# Review of a minibinder design against PemK

The target was the mRNA interferase PemK from Nostocales, possibly a single domain of the protein.

Target sequence: MERPVEYLTKGDVIVINYPFSDGSNSKKRPALLVATFGNNIIVCVITSKSGREKEIKLEDEDFLIGKLDLISYIHPDAIYTAKKSTAIRKLGSLKDGKINEVTTAIIEILQQAPSSPPPASKALERGKPPKNE

Starting binder sequence: QPYDNLTPEEARRLWNVSKKLLIGLLQGDPKAIEIAEKAGDKARNALRFFSRDHQIYRGYSPEEVAEIQYAQQ

Structure prediction before any mutation:
Amino acid sequence: MERPVEYLTKGDVIVINYPFSDGSNSKKRPALLVATFGNNIIVCVITSKSGREKEIKLEDEDFLIGKLDLISYIHPDAIYTAKKSTAIRKLGSLKDGKINEVTTAIIEILQQAPSSPPPASKALERGKPPKNE
Amino acid sequence: QPYDNLTPEEARRLWNVSKKLLIGLLQGDPKAIEIAEKAGDKARNALRFFSRDHQIYRGYSPEEVAEIQYAQQ
Repeated sequence: MERPVEYLTKGDVIVINYPFSDGSNSKKRPALLVATFGNNIIVCVITSKSGREKEIKLEDEDFLIGKLDLISYIHPDAIYTAKKSTAIRKLGSLKDGKINEVTTAIIEILQQAPSSPPPASKALERGKPPKNE
Repeated sequence: QPYDNLTPEEARRLWNVSKKLLIGLLQGDPKAIEIAEKAGDKARNALRFFSRDHQIYRGYSPEEVAEIQYAQQ
């Protein structure tokens, strides 16, 4: 597919090629674009699987443009920072009310996050696979 | 990696600065955007510590994250 990456903006629902640990899709997933800076994006995971704490249901009425084929859930506790080049295509855009609901939820989670990072030696010793994401 | 060769105090400062930057970006704060754009790849790398599914900490298992969050309550 010859896809120009359209101008990406907050509120866009996009397909990204980013490995997710939840394993619901091997390579491509929908995600909500919640911020941009330069050539980078911050996205929030969207899945068709319900049951995760803090999930936000995504309905057709939440879309300004476009839709998803399946009942979907936005997960404000699952965000990724990646290059714009990981975006494959745009599926639509959400209305401002839903965008604000999601970003408010993400901010609340971040405000309750630990005040100290994990110990650096512990994180570095895990022998993780390459993270070209 | 953001925490390579940092003292514990430097790591705490970077973590808290990075969290504040992330919140500002999510809010559309023009100052946060300017800071992040100037820092370029450094900002992306620092913010990746908040990447991963329901885990806000890069490099930790869900069990480890739960233990850290429990200890912080």

All structures and binding effects described here were computed, and none was measured.

## Round 1: Positions 47 and 60

Changing the binder's leucine 47 to alanine and tyrosine 60 to phenylalanine lowered predicted affinity relative to the starting design. Leu47, in helix 3, had packed against the target's Phe37 and Thr81, whereas alanine only grazed Ile42 and Thr81, probably leaving hydrophobic surface uncovered. Loop residue 60 lost a marginal contact, and the binder shifted. The starting design remained the template, the best design so far and the basis for further substitutions.

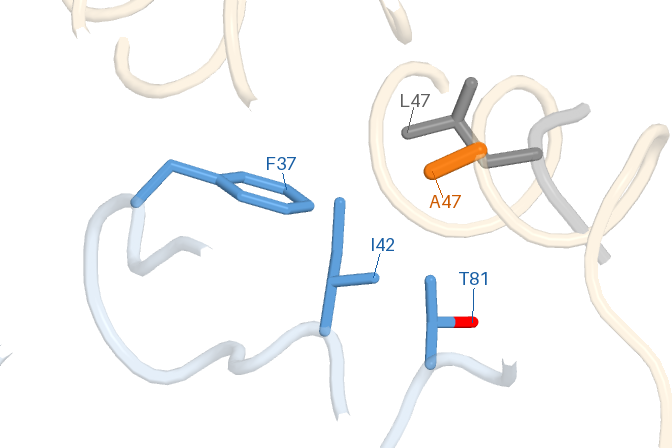
Leucine 47 to alanine beside the target's Phe37, Ile42 and Thr81, with the old side chain gray, the new one orange and target residues blue. The close-ups each come from a single predicted structure, whose polar contacts are dashed; a bond that most other predictions lack is treated as absent in the text.

## Round 2: Positions 22 and 36

With leucine 22 to lysine and alanine 36 to arginine, the binder was far less likely to bind, by the model. Leu22 in helix 1 had sat against the target's Ile42, Ile79 and Leu110, and Ala36 in helix 2 against its Phe37. The variant could not be placed reliably. Burying charge is costly, so either substitution could have been responsible.

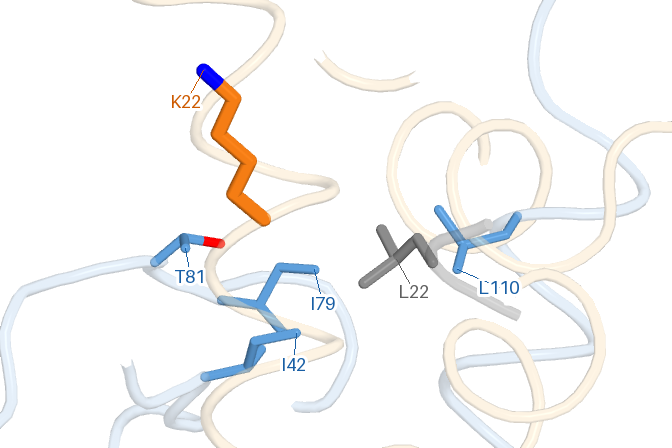
Leucine 22 to lysine, laid onto the template's pose, with the target's Ile42, Ile79, Thr81 and Leu110.

## Round 3: Positions 22 and 58

Leucine 22 to lysine, this time with arginine 58 to glutamine, again sharply reduced predicted binding. Once more, no trustworthy binding arrangement emerged. Arg58 in helix 3 had made no consistent target contact, so suspicion fell on the shared lysine, whose charge would face a hydrophobic patch with little to compensate for lost water.

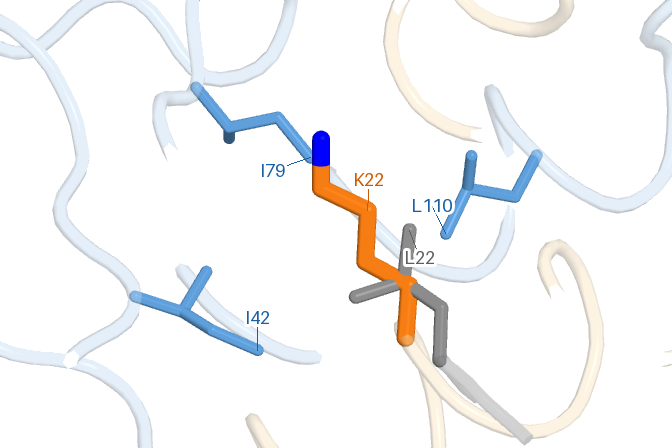
Leucine 22 to lysine, overlaid on the template's pose, near the target's Ile42, Ile79 and Leu110.

## Round 4: Positions 43 and 50

Alanine 43 to isoleucine and phenylalanine 50 to isoleucine, both in helix 3, were together predicted to be harmful. Ala43 had brushed the target's Phe37 and Phe50 had rested on its Leu110, but neither isoleucine held a contact. The binder moved, bringing its His54 onto that leucine while its Arg44 lost some packing. Isoleucine is hydrophobic too, but may have lacked the ring's reach.

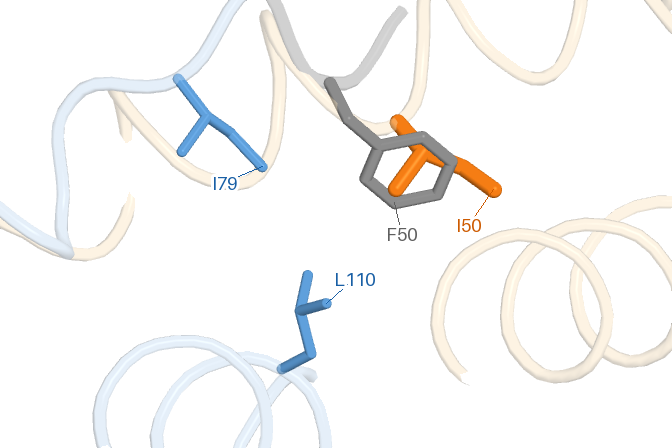
Phenylalanine 50 to isoleucine, with the target's Ile79 and Leu110.

## Round 5: Positions 44 and 47

Predicted affinity was lower after arginine 44 to proline and leucine 47 to glutamine. Arg44 had hydrogen-bonded to the target's Asn40 and lain along Thr81, Ala82 and Lys83; proline kept almost none of this and may have strained helix 3. Gln47 reached the target's Tyr80 and the Thr81 backbone but gave up Phe37. In the shifted pose, the binder's Leu22 also left the target's Ile79.

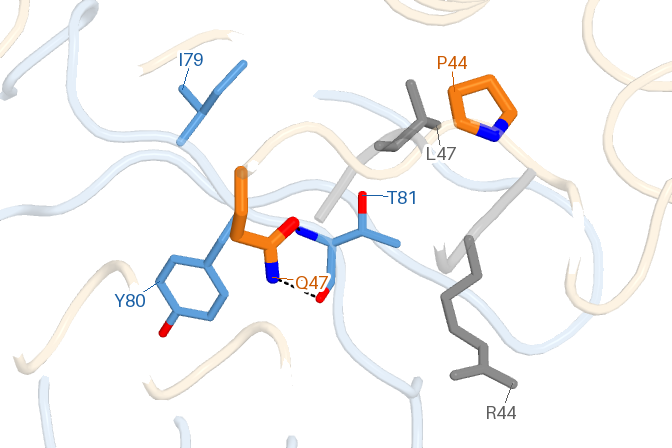
Arginine 44 to proline and leucine 47 to glutamine near the target's Ile79, Tyr80 and Thr81, with the old binder laid onto the new pose.

## Round 6: Positions 16 and 36

Asparagine 16 to histidine with alanine 36 to valine was predicted to be very harmful. Histidine lost the hydrogen bond that Asn16, in helix 1, had made to the backbone of the target's Ser115. Valine still touched the target's Phe37, but the binder shifted and its Leu25 left the target's Ile42. Either the missing bond or the extra bulk could have contributed.

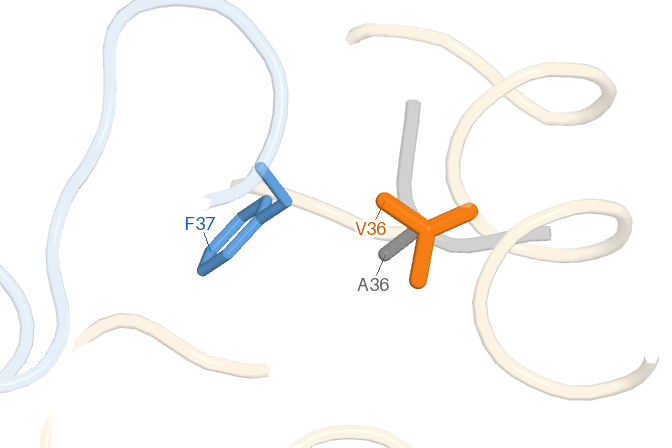
Alanine 36 to valine next to the target's Phe37.

## Round 7: Positions 44 and 67

Arginine 44 to tyrosine and glutamate 67 to methionine improved predicted binding. Tyrosine gave up the hydrogen bond to the target's Asn40 but kept the packing on Asn40, Thr81, Ala82 and Lys83. It also removed a positive charge beside that lysine, which formed a salt bridge with the binder's Asp41 in the adjusted pose. Relief of repulsion was a plausible cause, though untested alone; residue 67, in helix 4, had no lasting contact before or after. This variant became the template.

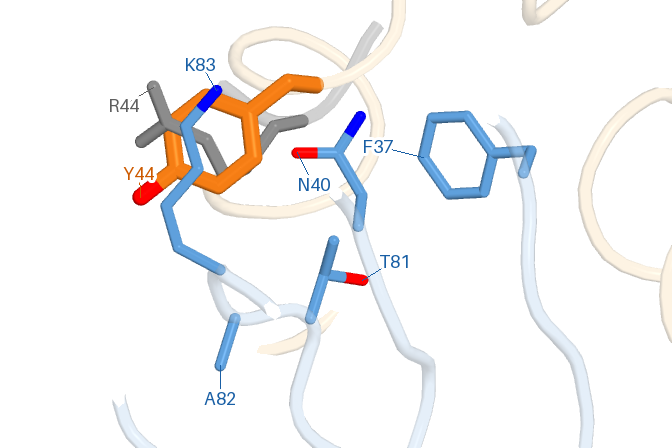
Arginine 44 to tyrosine among the target's Phe37, Asn40, Thr81, Ala82 and Lys83.

## Round 8: Positions 3 and 58

The model rated the binder less likely to bind with tyrosine 3 to serine and arginine 58 to lysine. Loop residue 3 was not steadily engaged in either form. In the new template, however, Arg58 had packed on the target's Asp77 and Ala78 and formed a salt bridge with Asp77. Lysine retained the charge but none of these contacts, suggesting that a broad, flat side chain mattered.

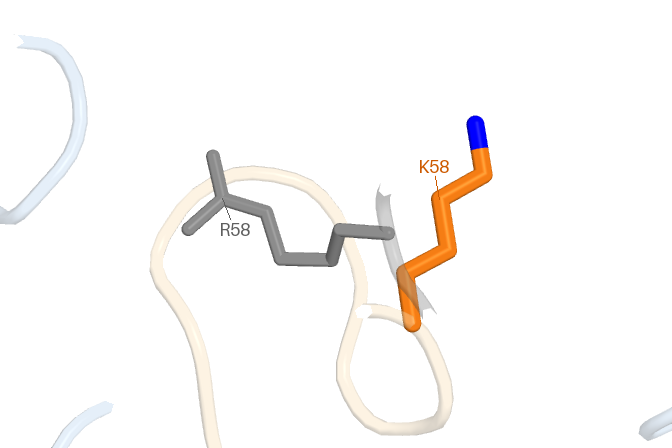
Arginine 58 to lysine, with the old binder laid onto the new pose and no target residue near enough to draw.

## Round 9: Positions 44 and 58

Tyrosine 44 to phenylalanine plus arginine 58 to tyrosine left predicted binding essentially unchanged. Phe44 covered the same four target residues, implying that the hydroxyl was dispensable. Tyr58 lost the salt bridge but packed on the target's Asp77 and Ile109 and hydrogen-bonded to the Ile109 backbone, while the binder's Tyr60 also engaged Asp77. These gains may have balanced the loss. The template was retained.

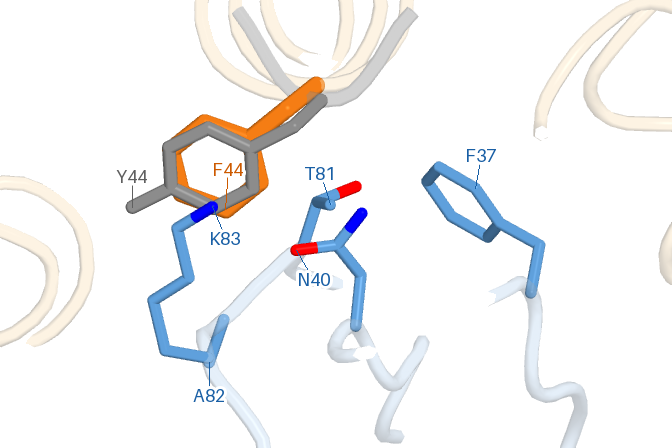
Tyrosine 44 to phenylalanine with the target's Phe37, Asn40, Thr81, Ala82 and Lys83.

## Round 10: Positions 16 and 25

Predicted affinity fell steeply with asparagine 16 to lysine and leucine 25 to phenylalanine, both in helix 1. Lys16 made only glancing contact with the target's Ser115 and lost the backbone hydrogen bond. Phe25 kept the target's Phe37 and Ile42 and added Ala35, though crowding was possible. The parallel with round 6 suggested that Asn16 mattered, without isolating it.

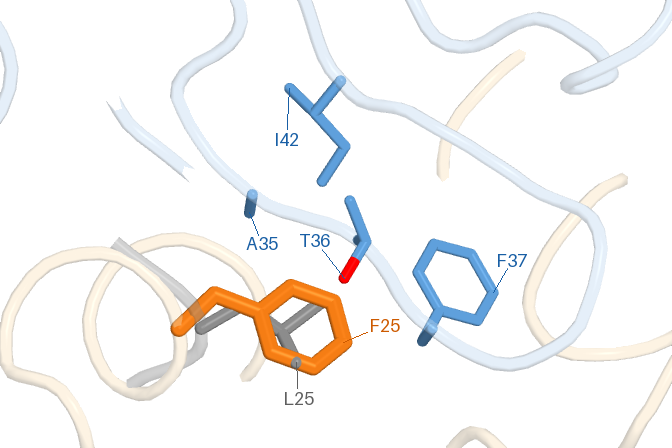
Leucine 25 to phenylalanine beside the target's Ala35, Thr36, Phe37 and Ile42.

## Round 11: Positions 11 and 52

Alanine 11 to valine and arginine 52 to lysine reduced predicted binding. Both gained contacts: Val11 in helix 1 pressed more fully on the target's Pro117, and Lys52 in helix 3 met its Tyr80 and Ile79 backbone, where the template's arginine had been unengaged. But the binder shifted, and its Trp15, Asn16 and Lys19 lost contacts with the target's Ala113 and Ser115, perhaps outweighing the gains.

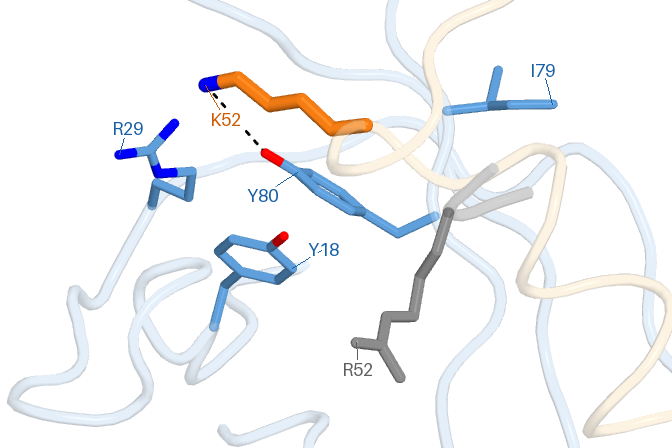
Arginine 52 to lysine near the target's Tyr18, Arg29, Ile79 and Tyr80, with the old binder superposed on the new pose.

## Round 12: Positions 37 and 60

The pairing of glutamate 37 to histidine with tyrosine 60 to phenylalanine was predicted to be harmful. The binder's Glu37, in helix 2, had packed on the target's Phe37 and Gly38 and hydrogen-bonded to the Gly38 backbone. Histidine merely skimmed the glycine, perhaps lacking the reach and flexibility to do both jobs. Residue 60 made no persistent contact in either design.

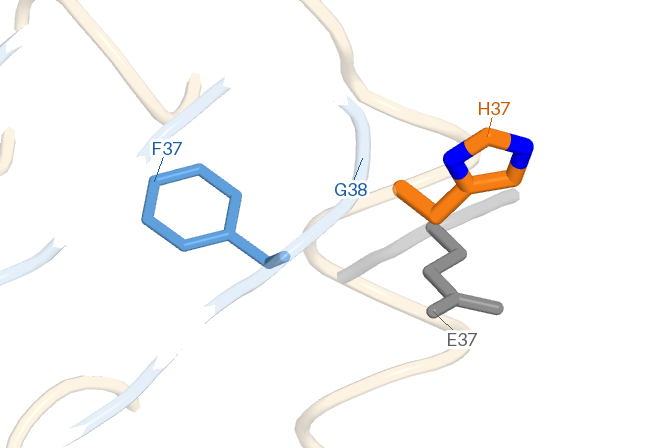
Glutamate 37 to histidine beside the target's Phe37 and Gly38.

## Round 13: Positions 52 and 59

Arginine 52 to tryptophan with glycine 59 to alanine gave lower predicted affinity. Neither position touched the target consistently before or after, so direct contacts did not explain the result. The binder did move, separating its His54 from the target's Leu110 and its Gln55 from the target's Tyr80.

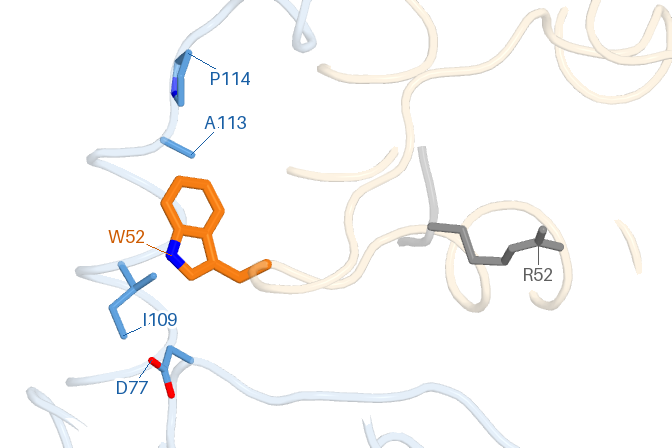
Arginine 52 to tryptophan with the target's Asp77, Ile109, Ala113 and Pro114, the old binder laid onto the new pose.

## Round 14: Positions 15 and 47

Tryptophan 15 to methionine and leucine 47 to threonine made binding less likely, by the model. Trp15 in helix 1 had hydrogen-bonded to the backbone of the target's Pro114 and packed along Ser115 through Pro118. Methionine, with neither a ring to stack on proline nor a side-chain donor, kept none of this, and the binder's Asn16 also let go of the target's Ser115. Thr47 preserved its position's contacts and added others, making tryptophan the likelier loss.

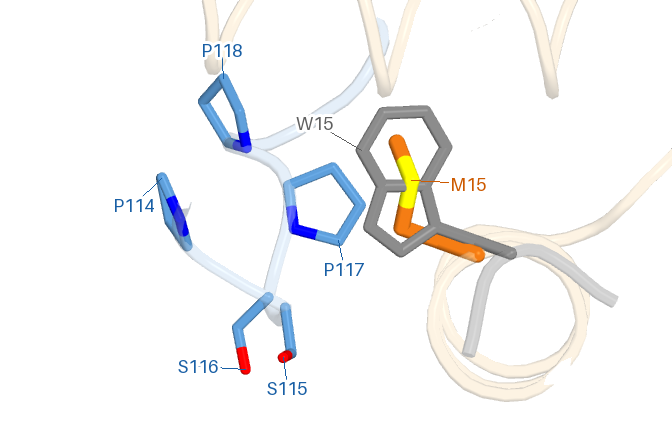
Tryptophan 15 to methionine along the target's Pro114, Ser115, Ser116, Pro117 and Pro118.

## Round 15: Positions 3 and 59

Predicted binding was reduced by tyrosine 3 to glutamine and glycine 59 to histidine. Neither loop position held a target contact in either design, leaving the cause unclear, although the pose changed and helix 1 lost some contacts. Glycine tolerates backbone angles that other residues resist, which might explain why both replacements at 59 accompanied declines.

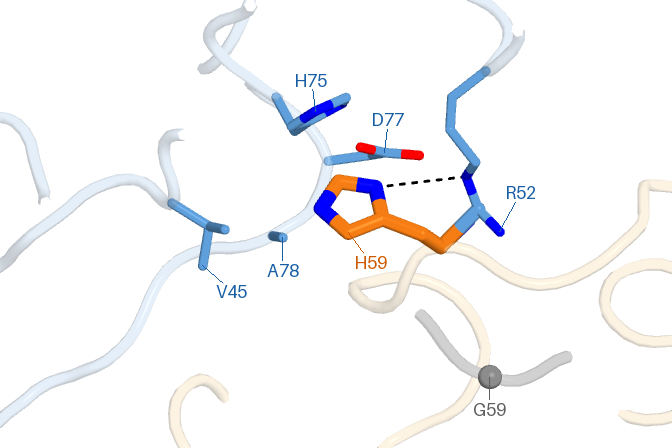
Glycine 59 to histidine near the target's Val45, Arg52, His75, Asp77 and Ala78, with the old binder overlaid on the new pose.

## Round 16: Positions 51 and 53

Serine 51 to glutamine and aspartate 53 to threonine, both in helix 3, raised predicted affinity. Ser51 had hardly reached the target's Ile79 and Thr81. The longer glutamine packed on Ile79 and Tyr80 and hydrogen-bonded to both the backbone and side chain of Thr81. Residue 53 stayed against the target's Pro118, so glutamine seemed the likelier contributor, though the pose also shifted. Both substitutions entered the template.

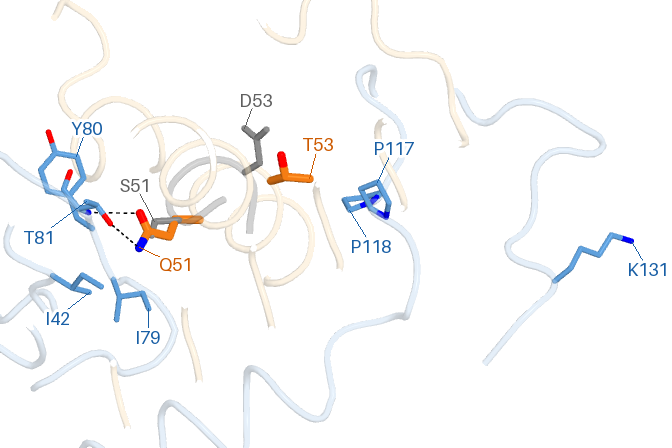
Serine 51 to glutamine and aspartate 53 to threonine, with the target's Ile42, Ile79, Tyr80, Thr81, Pro117, Pro118 and Lys131.

## Round 17: Positions 55 and 69

Glutamine 55 to methionine together with glutamine 69 to methionine was predicted to be helpful. In helix 3, residue 55 exchanged a hydrogen bond to the target's Ile79 backbone for packing on Ala78. In helix 4, residue 69 went from a faint touch to firm contact with the target's Tyr80. Better burial of nonpolar surface may have explained the gain, and both methionines were kept.

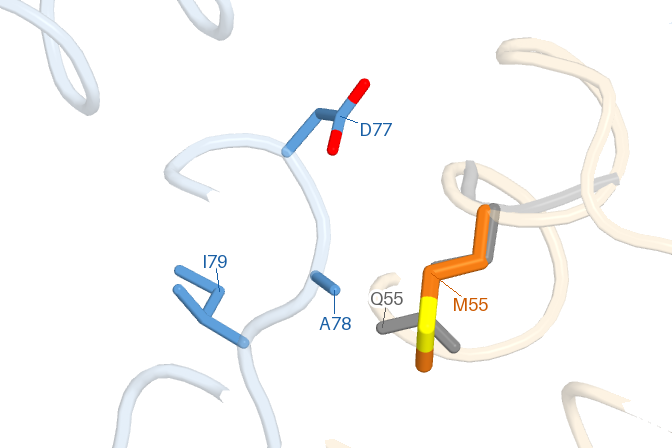
Glutamine 55 to methionine beside the target's Asp77, Ala78 and Ile79.

## The final design and what PemK favors

The round 17 design was the best overall, with a confidently modelled interface and far higher predicted affinity than the start. It carried Tyr44, Gln51, Thr53, Met55, Met67 and Met69.

Final binder sequence: QPYDNLTPEEARRLWNVSKKLLIGLLQGDPKAIEIAEKAGDKAYNALRFFQRTHMIYRGYSPEEVAMIMYAQQ

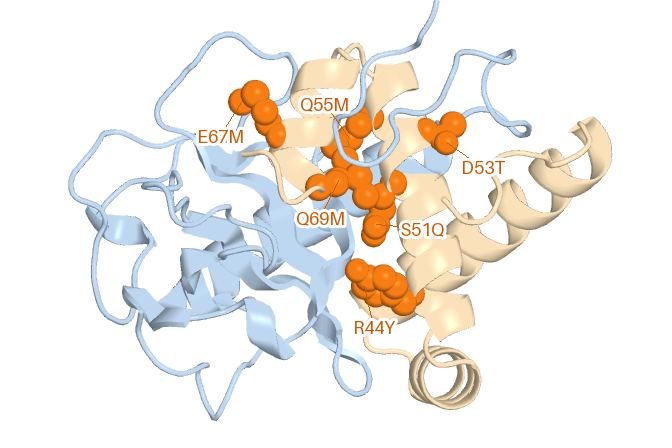
The final complex, with the target pale blue, the binder pale orange and side chains that differ from the start as orange spheres.

Substitutions always came in pairs, so preferences at single positions remain inferences. The predictions favor a hydrophobic center: binder Leu22, Leu25, Leu47 and Phe50 covering the target's Phe37, Ile42, Ile79 and Leu110, with a small alanine at binder position 36. Along the target's proline-rich loop, they favor the broad ring of Trp15 and the backbone-binding amide of Asn16. The binder's Glu37 suits the target's Gly38 backbone.

Against the target's stretch from Asp77 to Lys83, the predictions favor an uncharged aromatic at binder position 44, a long hydrogen-bonding side chain at 51, methionines at 55 and 69, and arginine or tyrosine at 58. They argue against charge in the hydrophobic center, a positive residue beside the target's Lys83, proline at binder position 44 and smaller replacements for Trp15, Leu47 or Phe50. They also counsel caution with the binder's Tyr3, Arg52, Gly59 and Tyr60, whose replacement accompanied lower predicted affinity even when they lacked firm target contacts.